Engineer: The target is a DUF1330 domain-containing protein from Pseudomonadota: MTAFFVATSQVKDPEKFAQYGQQAAATLGEYGGELVIKGKFSGNLSGANEHDAVGVIKFPSMSNLQSWYDSPNYQALLPLREQAVFMNISTYAVPE

The starting nanobody, numbered sequentially along its chain, is: QLQLVESGGGLVQAGGSLRLSCTASGFDGVMGWFRQGPGKEREFVASISWRGGGTYYADSVKGRFTISRDNAKNTLYLQMNSLKSEDTAVYYCAAEDDWFFFFDEDSQPYDYWGKGTRVTVSS

This is the structural model for those sequences.
């Protein structure tokens, strides 16, 4: 069953964010993570959103997604993430 | 291709103020200011998100400098107050190449740079 996360971001330190993005991307493949789509904020049709960008990463399962997030290699990036960006990450499962 | 043109540099007495401008034709991403003092490496000064709400400052300028942008005019600003001699530098406007900075192995630090505008703070 496919799972995915939706991450939204507002950059703090662009150089550290570039480093975070590169290093975080490298942690996805072991767990089957694949970029679906990313984009820049263009406006609100309804509701509010304060973040500048969005990315969607899919995984073969919620278990793969959770294992990726909890992995030592990704967790080691959290100090860099906190310096680099305000990021919200929400997870979703695709019903069968 | 993004083109960045800085202006507003000059000579100012310590304690004074300057406002730098950067015209960023066609750019709609994260932008920032950097500076390079005599004999020093280029250092981060401030950054601002596309929407203008996410502003971040180097500790050395917090409370004295204010970054802003006017997207309708394609212009980035740096208001520099309470200037000190250590603020003497060439100031560069910079833009992140890439709105793909999100879980993306192609994420890169700033790839677009202006030619710089000189700020000299006399004591």

Analyst: Every structure and binding effect here is a computed estimate, presumably reasonable but not measured.

Engineer: Suppose the binder takes F101→S and Y110→L. Is that an upgrade?

Analyst: Yes, a large predicted upgrade, and this becomes the baseline. F101 rests against target F17, which serine only grazes, while L110 keeps the tyrosine's contact with target P14 but drops E15. Elsewhere, binder F103 gains target I57. Smaller side chains may let the loop settle better, though neither mutation can be credited alone.

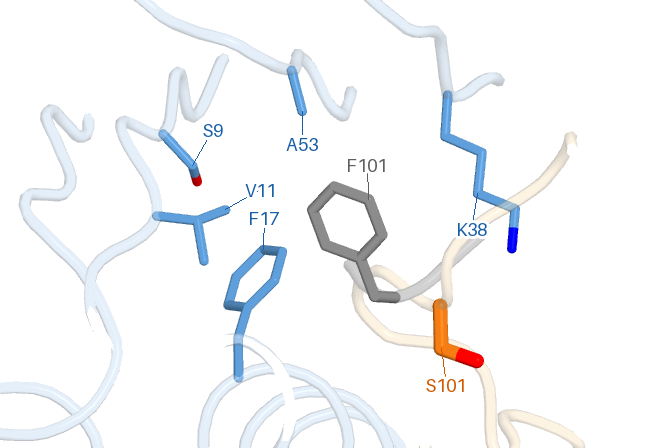
F101→S near target F17 and K38, with the old side chain gray, the new one orange and target residues blue. Throughout, dashed lines are the polar contacts of just the one model drawn; the text goes by what most predictions agree on, which may be fewer bonds.

Engineer: How do F102→K and S107→N alter the interaction?

Analyst: It is predicted to weaken. F102 lies among target A7, F17, V54, G55 and M87, whereas lysine meets A18 instead. N107 loses the backbone hydrogen bond to target Q22, and the binder shifts. A charge probably suits that nonpolar pocket poorly.

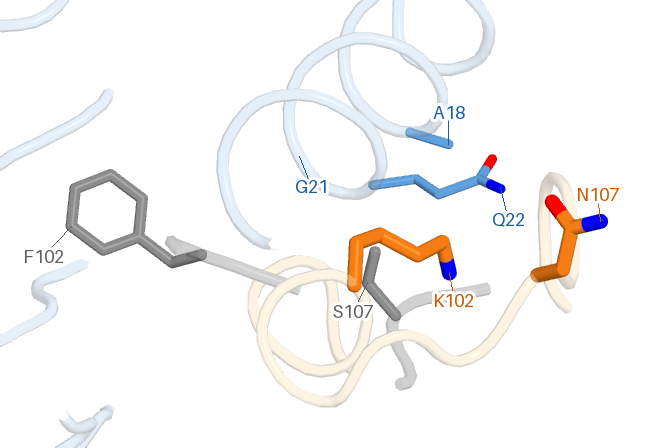
F102→K and S107→N near target A18, G21 and Q22, with the old binder overlaid on the new pose.

Engineer: Could S107→L cost the binder some grip?

Analyst: No, the modelled grip stays about as before, and the baseline stands. Leucine gives up packing against target Q22 but still hydrogen-bonds to it through the binder's backbone, which may explain the tolerance.

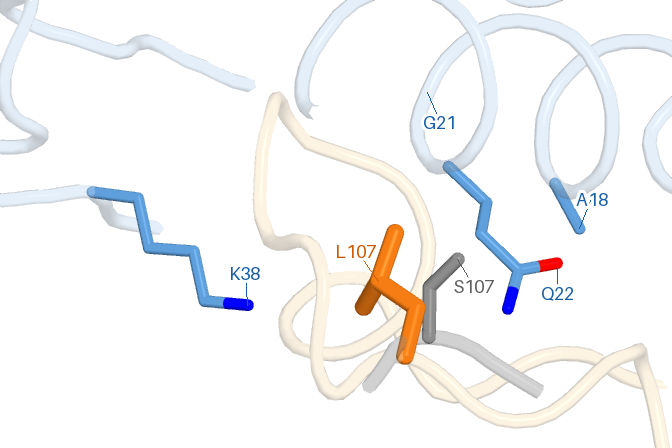
S107→L beside target A18, G21 and Q22.

Engineer: Would F100→Y with L110→M make the binder better?

Analyst: Probably not; predicted binding looks unchanged, so neither is kept. Y100 retains target F17 and the backbone hydrogen bond to K38, trading packing on K40 for K38 and A53. Methionine sits against target P14 as leucine does.

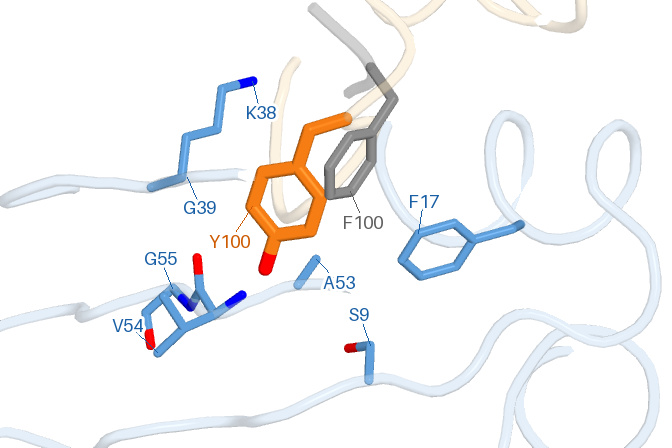
F100→Y among target F17, K38 and A53.

Engineer: Does D104→N lose or gain affinity relative to the baseline?

Analyst: It gains predicted affinity and becomes the baseline. Asparagine keeps the backbone hydrogen bond with target G21 but gives up the salt bridge to K38. Meanwhile, binder R51 gains a salt bridge with target D52 and a hydrogen bond to H51's backbone. Perhaps the aspartate's charge costs more to remove from water than its bridge repays.

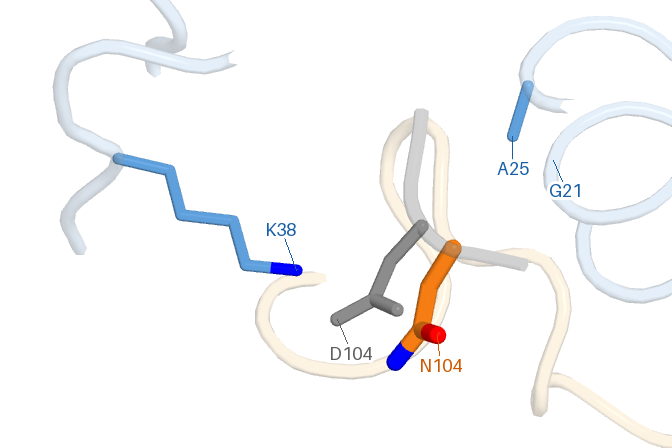
D104→N near target G21, A25 and K38.

Engineer: Suppose R51→S and F102→K go in together. Is that an upgrade?

Analyst: No, a large predicted downgrade. In the baseline, R51 bonds to the target loop around E50 and F102 nestles against target A7 and M87. The variant cannot be placed reliably, so its contacts are unknown, though losing both anchors is a plausible cause.

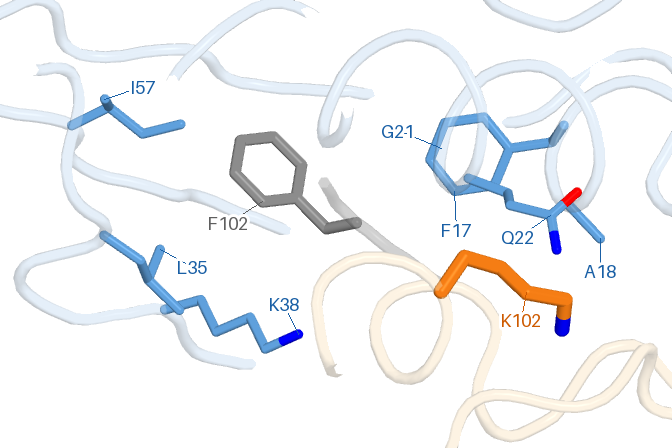
F102→K overlaid on the earlier pose, near target F17, L35, K38 and I57.

Engineer: What does E96→R do to the interaction?

Analyst: It diminishes it in the prediction. Glutamate lies against target P14, while arginine only brushes A18, and binder R51 loses its salt bridge to target D52. The longer, oppositely charged side chain may disturb how the binder sits.

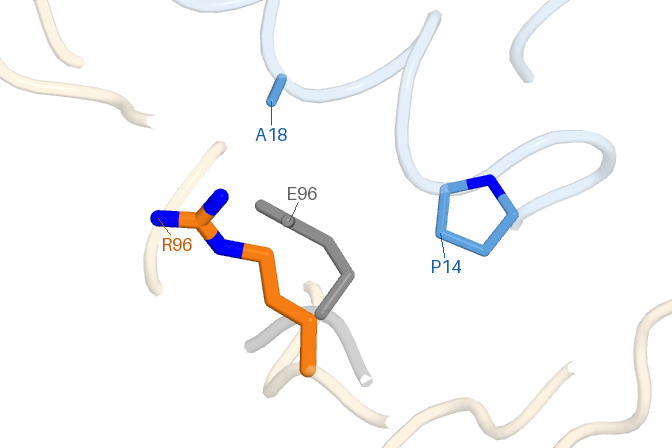
E96→R beside target P14 and A18.

Engineer: Could L110→F loosen the grip?

Analyst: Yes, the computed grip loosens. Leucine touches target P14 and E15, but phenylalanine reaches only P14, and binder W99 loses a hydrogen bond to target K38's backbone. A rigid ring seems to fit the start of this helix less well than an aliphatic chain.

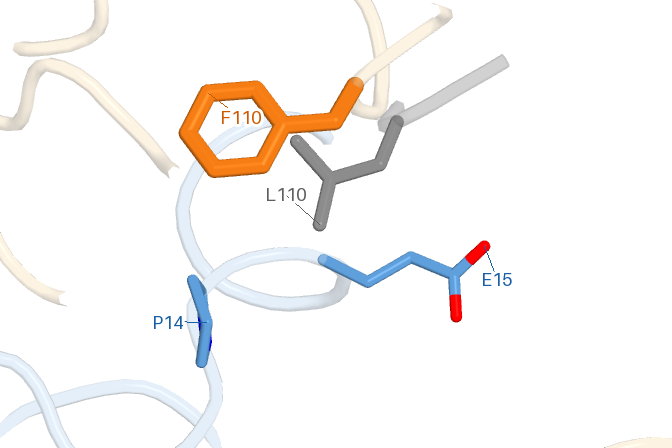
L110→F beside target P14 and E15.

Engineer: Would R51→H with L110→I improve the binder?

Analyst: Probably not; expected binding is about level, and the baseline stays. Isoleucine preserves the contacts with target P14 and E15. Histidine stays against target F41 but loses arginine's hydrogen bonds and salt bridge, suggesting those polar links are dispensable here.

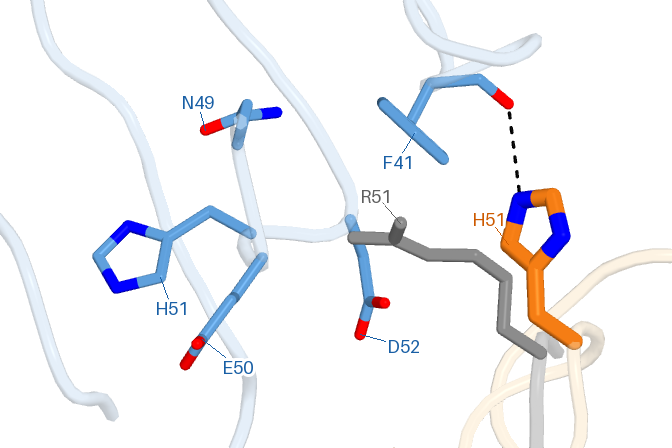
R51→H near target F41, E50 and D52.

Engineer: Is affinity lost or gained with D98→K and S101→M?

Analyst: Predicted affinity is lost. D98 rests on target V11 and F17, while lysine finds no lasting partner. Position 101 moves from target F17 to K38. Either a positive charge near a lysine-bearing strand or the added bulk could be responsible.

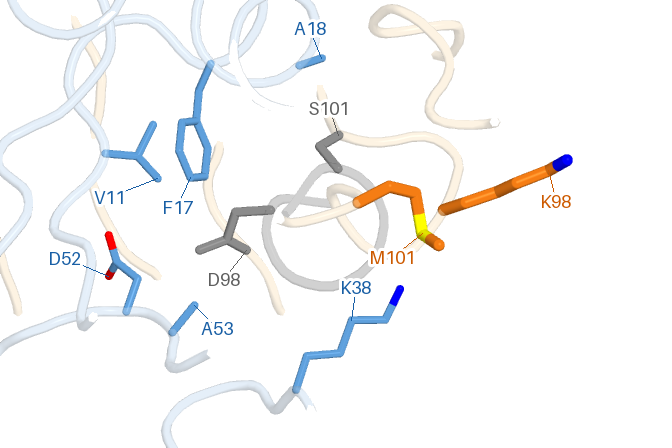
S101→M and D98→K near target V11, F17 and K38.

Engineer: Suppose the binder carries S49→E and Y56→D. Is that an upgrade?

Analyst: No, a steep predicted downgrade, with no trustworthy placement on the target. In the baseline, S49 hydrogen-bonds to target D52, and Y56 leans on target K12 and F86. Glutamate might repel D52, and aspartate lacks the ring's broad packing surface.

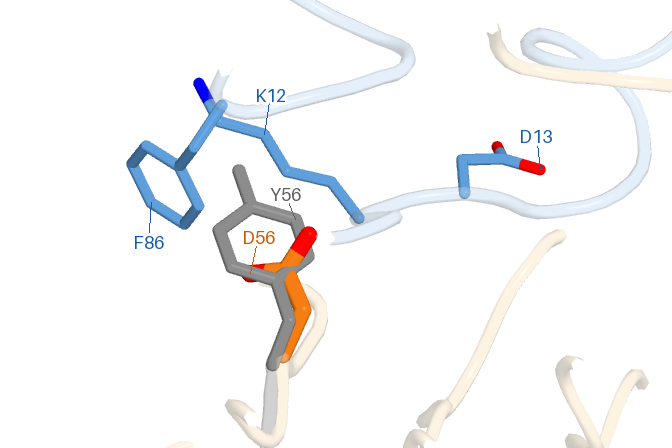
Y56→D overlaid on the earlier pose, near target K12, D13 and F86.

Engineer: How do R51→S and N104→D change the interaction?

Analyst: The modelled interaction weakens. Serine holds none of arginine's contacts, including target F41. D104 regains the salt bridge to target K38 but loses the backbone bond with G21. Aspartate already compares poorly with asparagine here, so serine's share is unclear.

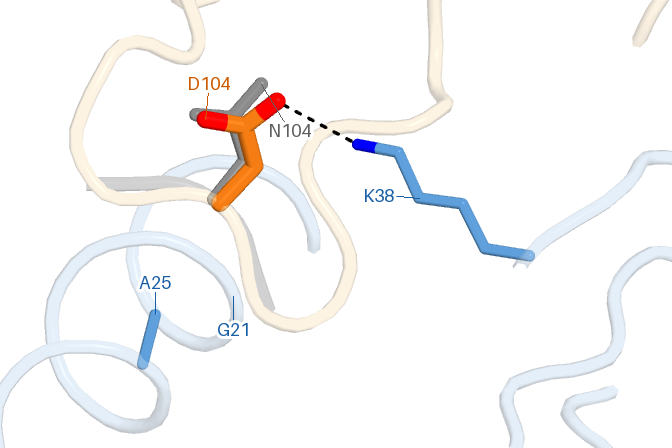
N104→D near target G21, A25 and K38.

Engineer: Could W99→F with S107→N cost some grip?

Analyst: Yes, the predicted grip slackens. Tryptophan spans target K38, G39 and K40, while phenylalanine keeps only K38 and lacks the ring NH to bond to its backbone. N107 retains the hydrogen bonds to target A18 and Q22 but no longer packs against Q22. Either loss could matter.

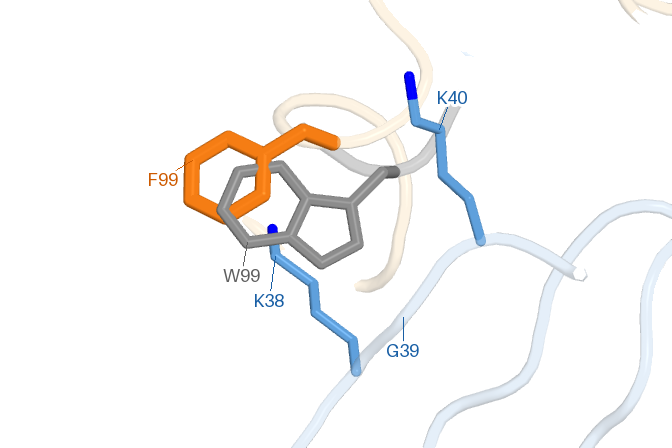
W99→F along target K38, G39 and K40.

Engineer: Would V30→D with E96→R make a better binder?

Analyst: Probably not; predicted binding looks far worse. Valine touches target V11 and P14, whereas aspartate puts a negative charge near target D52. R96 merely skims P14 and A18. The drop exceeds that of E96→R alone, suggesting that repulsion adds a penalty.

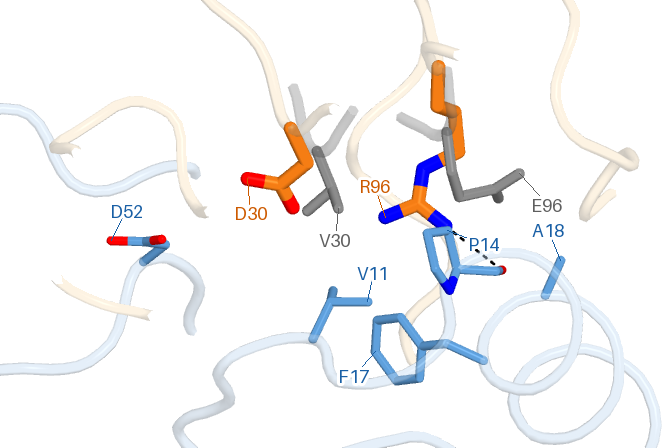
V30→D and E96→R near target V11, P14, A18 and D52.

Engineer: Does the variant with F102→E and F103→Y lose or gain affinity?

Analyst: It loses a great deal of predicted affinity. Glutamate hydrogen-bonds to target S9 and touches F17, but abandons A7, K38, G55 and M87. Y103 adds hydrogen bonds with target Y20 and G21 while losing A25 and W68. New polar bonds apparently cannot replace the nonpolar packing.

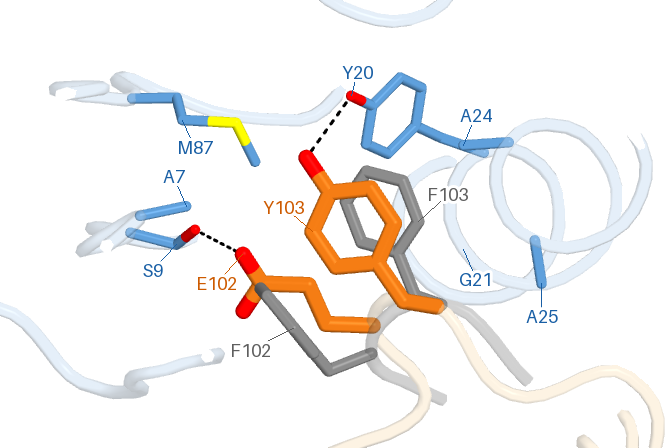
F103→Y and F102→E among target A7, S9, Y20 and M87.

Engineer: Suppose D97→S is the only mutation. Is that an upgrade?

Analyst: No, a predicted downgrade. Aspartate forms a salt bridge with target K40, while serine makes no stable contact, and neighbouring binder D98 slips off target V11 and F17. The charge pair may help hold this stretch of loop in place.

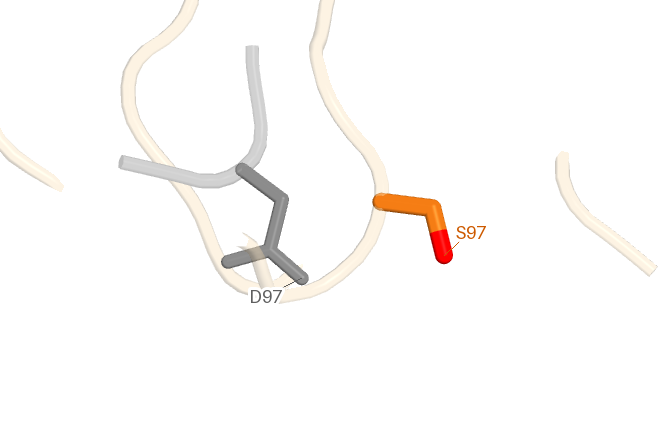
D97→S, with the old binder overlaid on the new pose and no target residue close enough to draw.

Engineer: What do W99→F and N104→D do to the interaction?

Analyst: They are expected to diminish it. Phenylalanine only grazes target K38 and K40, without tryptophan's hydrogen bonds. D104 keeps the backbone bond with target G21 and restores the K38 salt bridge, which again comes with weaker predicted binding. The effect of W99→F is not isolated.

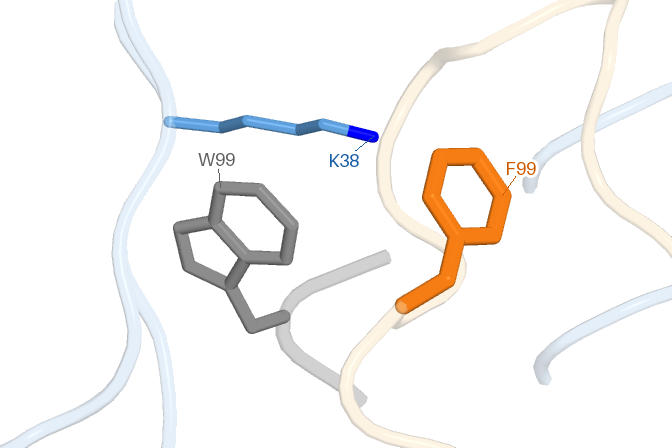
W99→F beside target K38, with the old binder overlaid on the new pose.

Engineer: Could W50→R with D98→E cost the binder some grip?

Analyst: No, the predicted grip tightens, and both enter the baseline. W50 hardly reaches target D52, whereas arginine lies along K40, hydrogen-bonds to F41's backbone and bonds to D52 through its own backbone. E98 keeps target V11 and F17, though its charge approaches D52. The contacts point toward arginine as the helper, but the mutations are not separated.

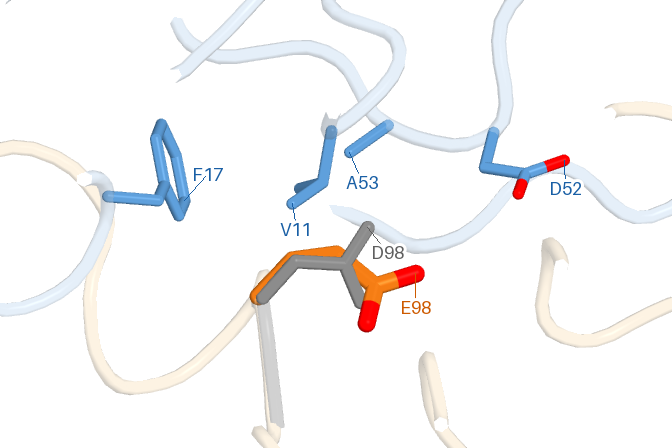
D98→E near target V11, F17, D52 and A53.

Engineer: Would W99→F with E105→D make the binder better?

Analyst: Probably not; computed binding looks far worse. Phenylalanine loses the hydrogen bonds with target K38 and only brushes K40 and A53. E105 rests against target A25 and A26, while aspartate, perhaps too short, makes no lasting contact.

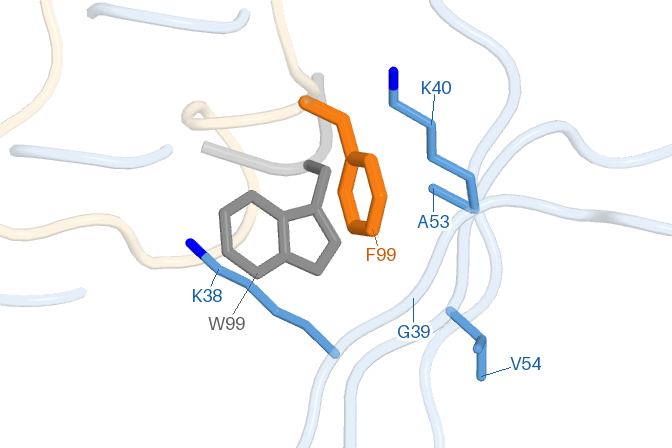
W99→F near target K38, G39, K40 and A53.

Engineer: Which design is best overall?

Analyst: The one carrying W50→R, D98→E, F101→S, D104→N and Y110→L. It is predicted to bind far better than the start, with a confidently modelled interface.

Its sequence is: QLQLVESGGGLVQAGGSLRLSCTASGFDGVMGWFRQGPGKEREFVASISRRGGGTYYADSVKGRFTISRDNAKNTLYLQMNSLKSEDTAVYYCAAEDEWFSFFNEDSQPLDYWGKGTRVTVSS

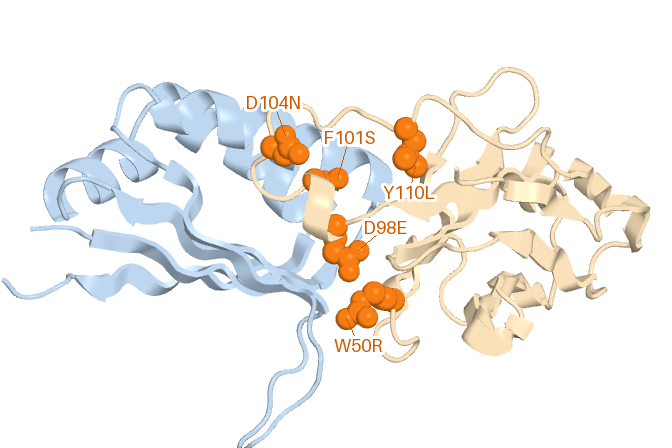
The final complex, with the target pale blue, the binder pale orange and side chains that differ from the start as orange spheres.

Engineer: What does this target want from a binder?

Analyst: The predictions favor an aromatic core on the binder's long third loop. F102 sits against target A7, I57 and M87, F103 against target F5, L28 and W68, and W99 along target K38 to K40. Every variant replacing one of these fares worse, though always alongside another mutation.

Around that core, they favor neutral N104 by target G21, acidic D97 opposite target K40, and an aliphatic residue at 110 against target P14. Paired mutations also support a small S101, an acid at 98, E105 on the target helix, R50 reaching toward target F41, and Y56 against target K12 and F86. Binder positions 51, 100 and 107 tolerate some substitutions.

They disfavor charge at binder position 102, arginine at 96, a ring at 110, and acids at 30 or 49 near target D52. An extra salt bridge or hydrogen bond does not by itself mean better predicted binding, especially when it displaces nonpolar packing.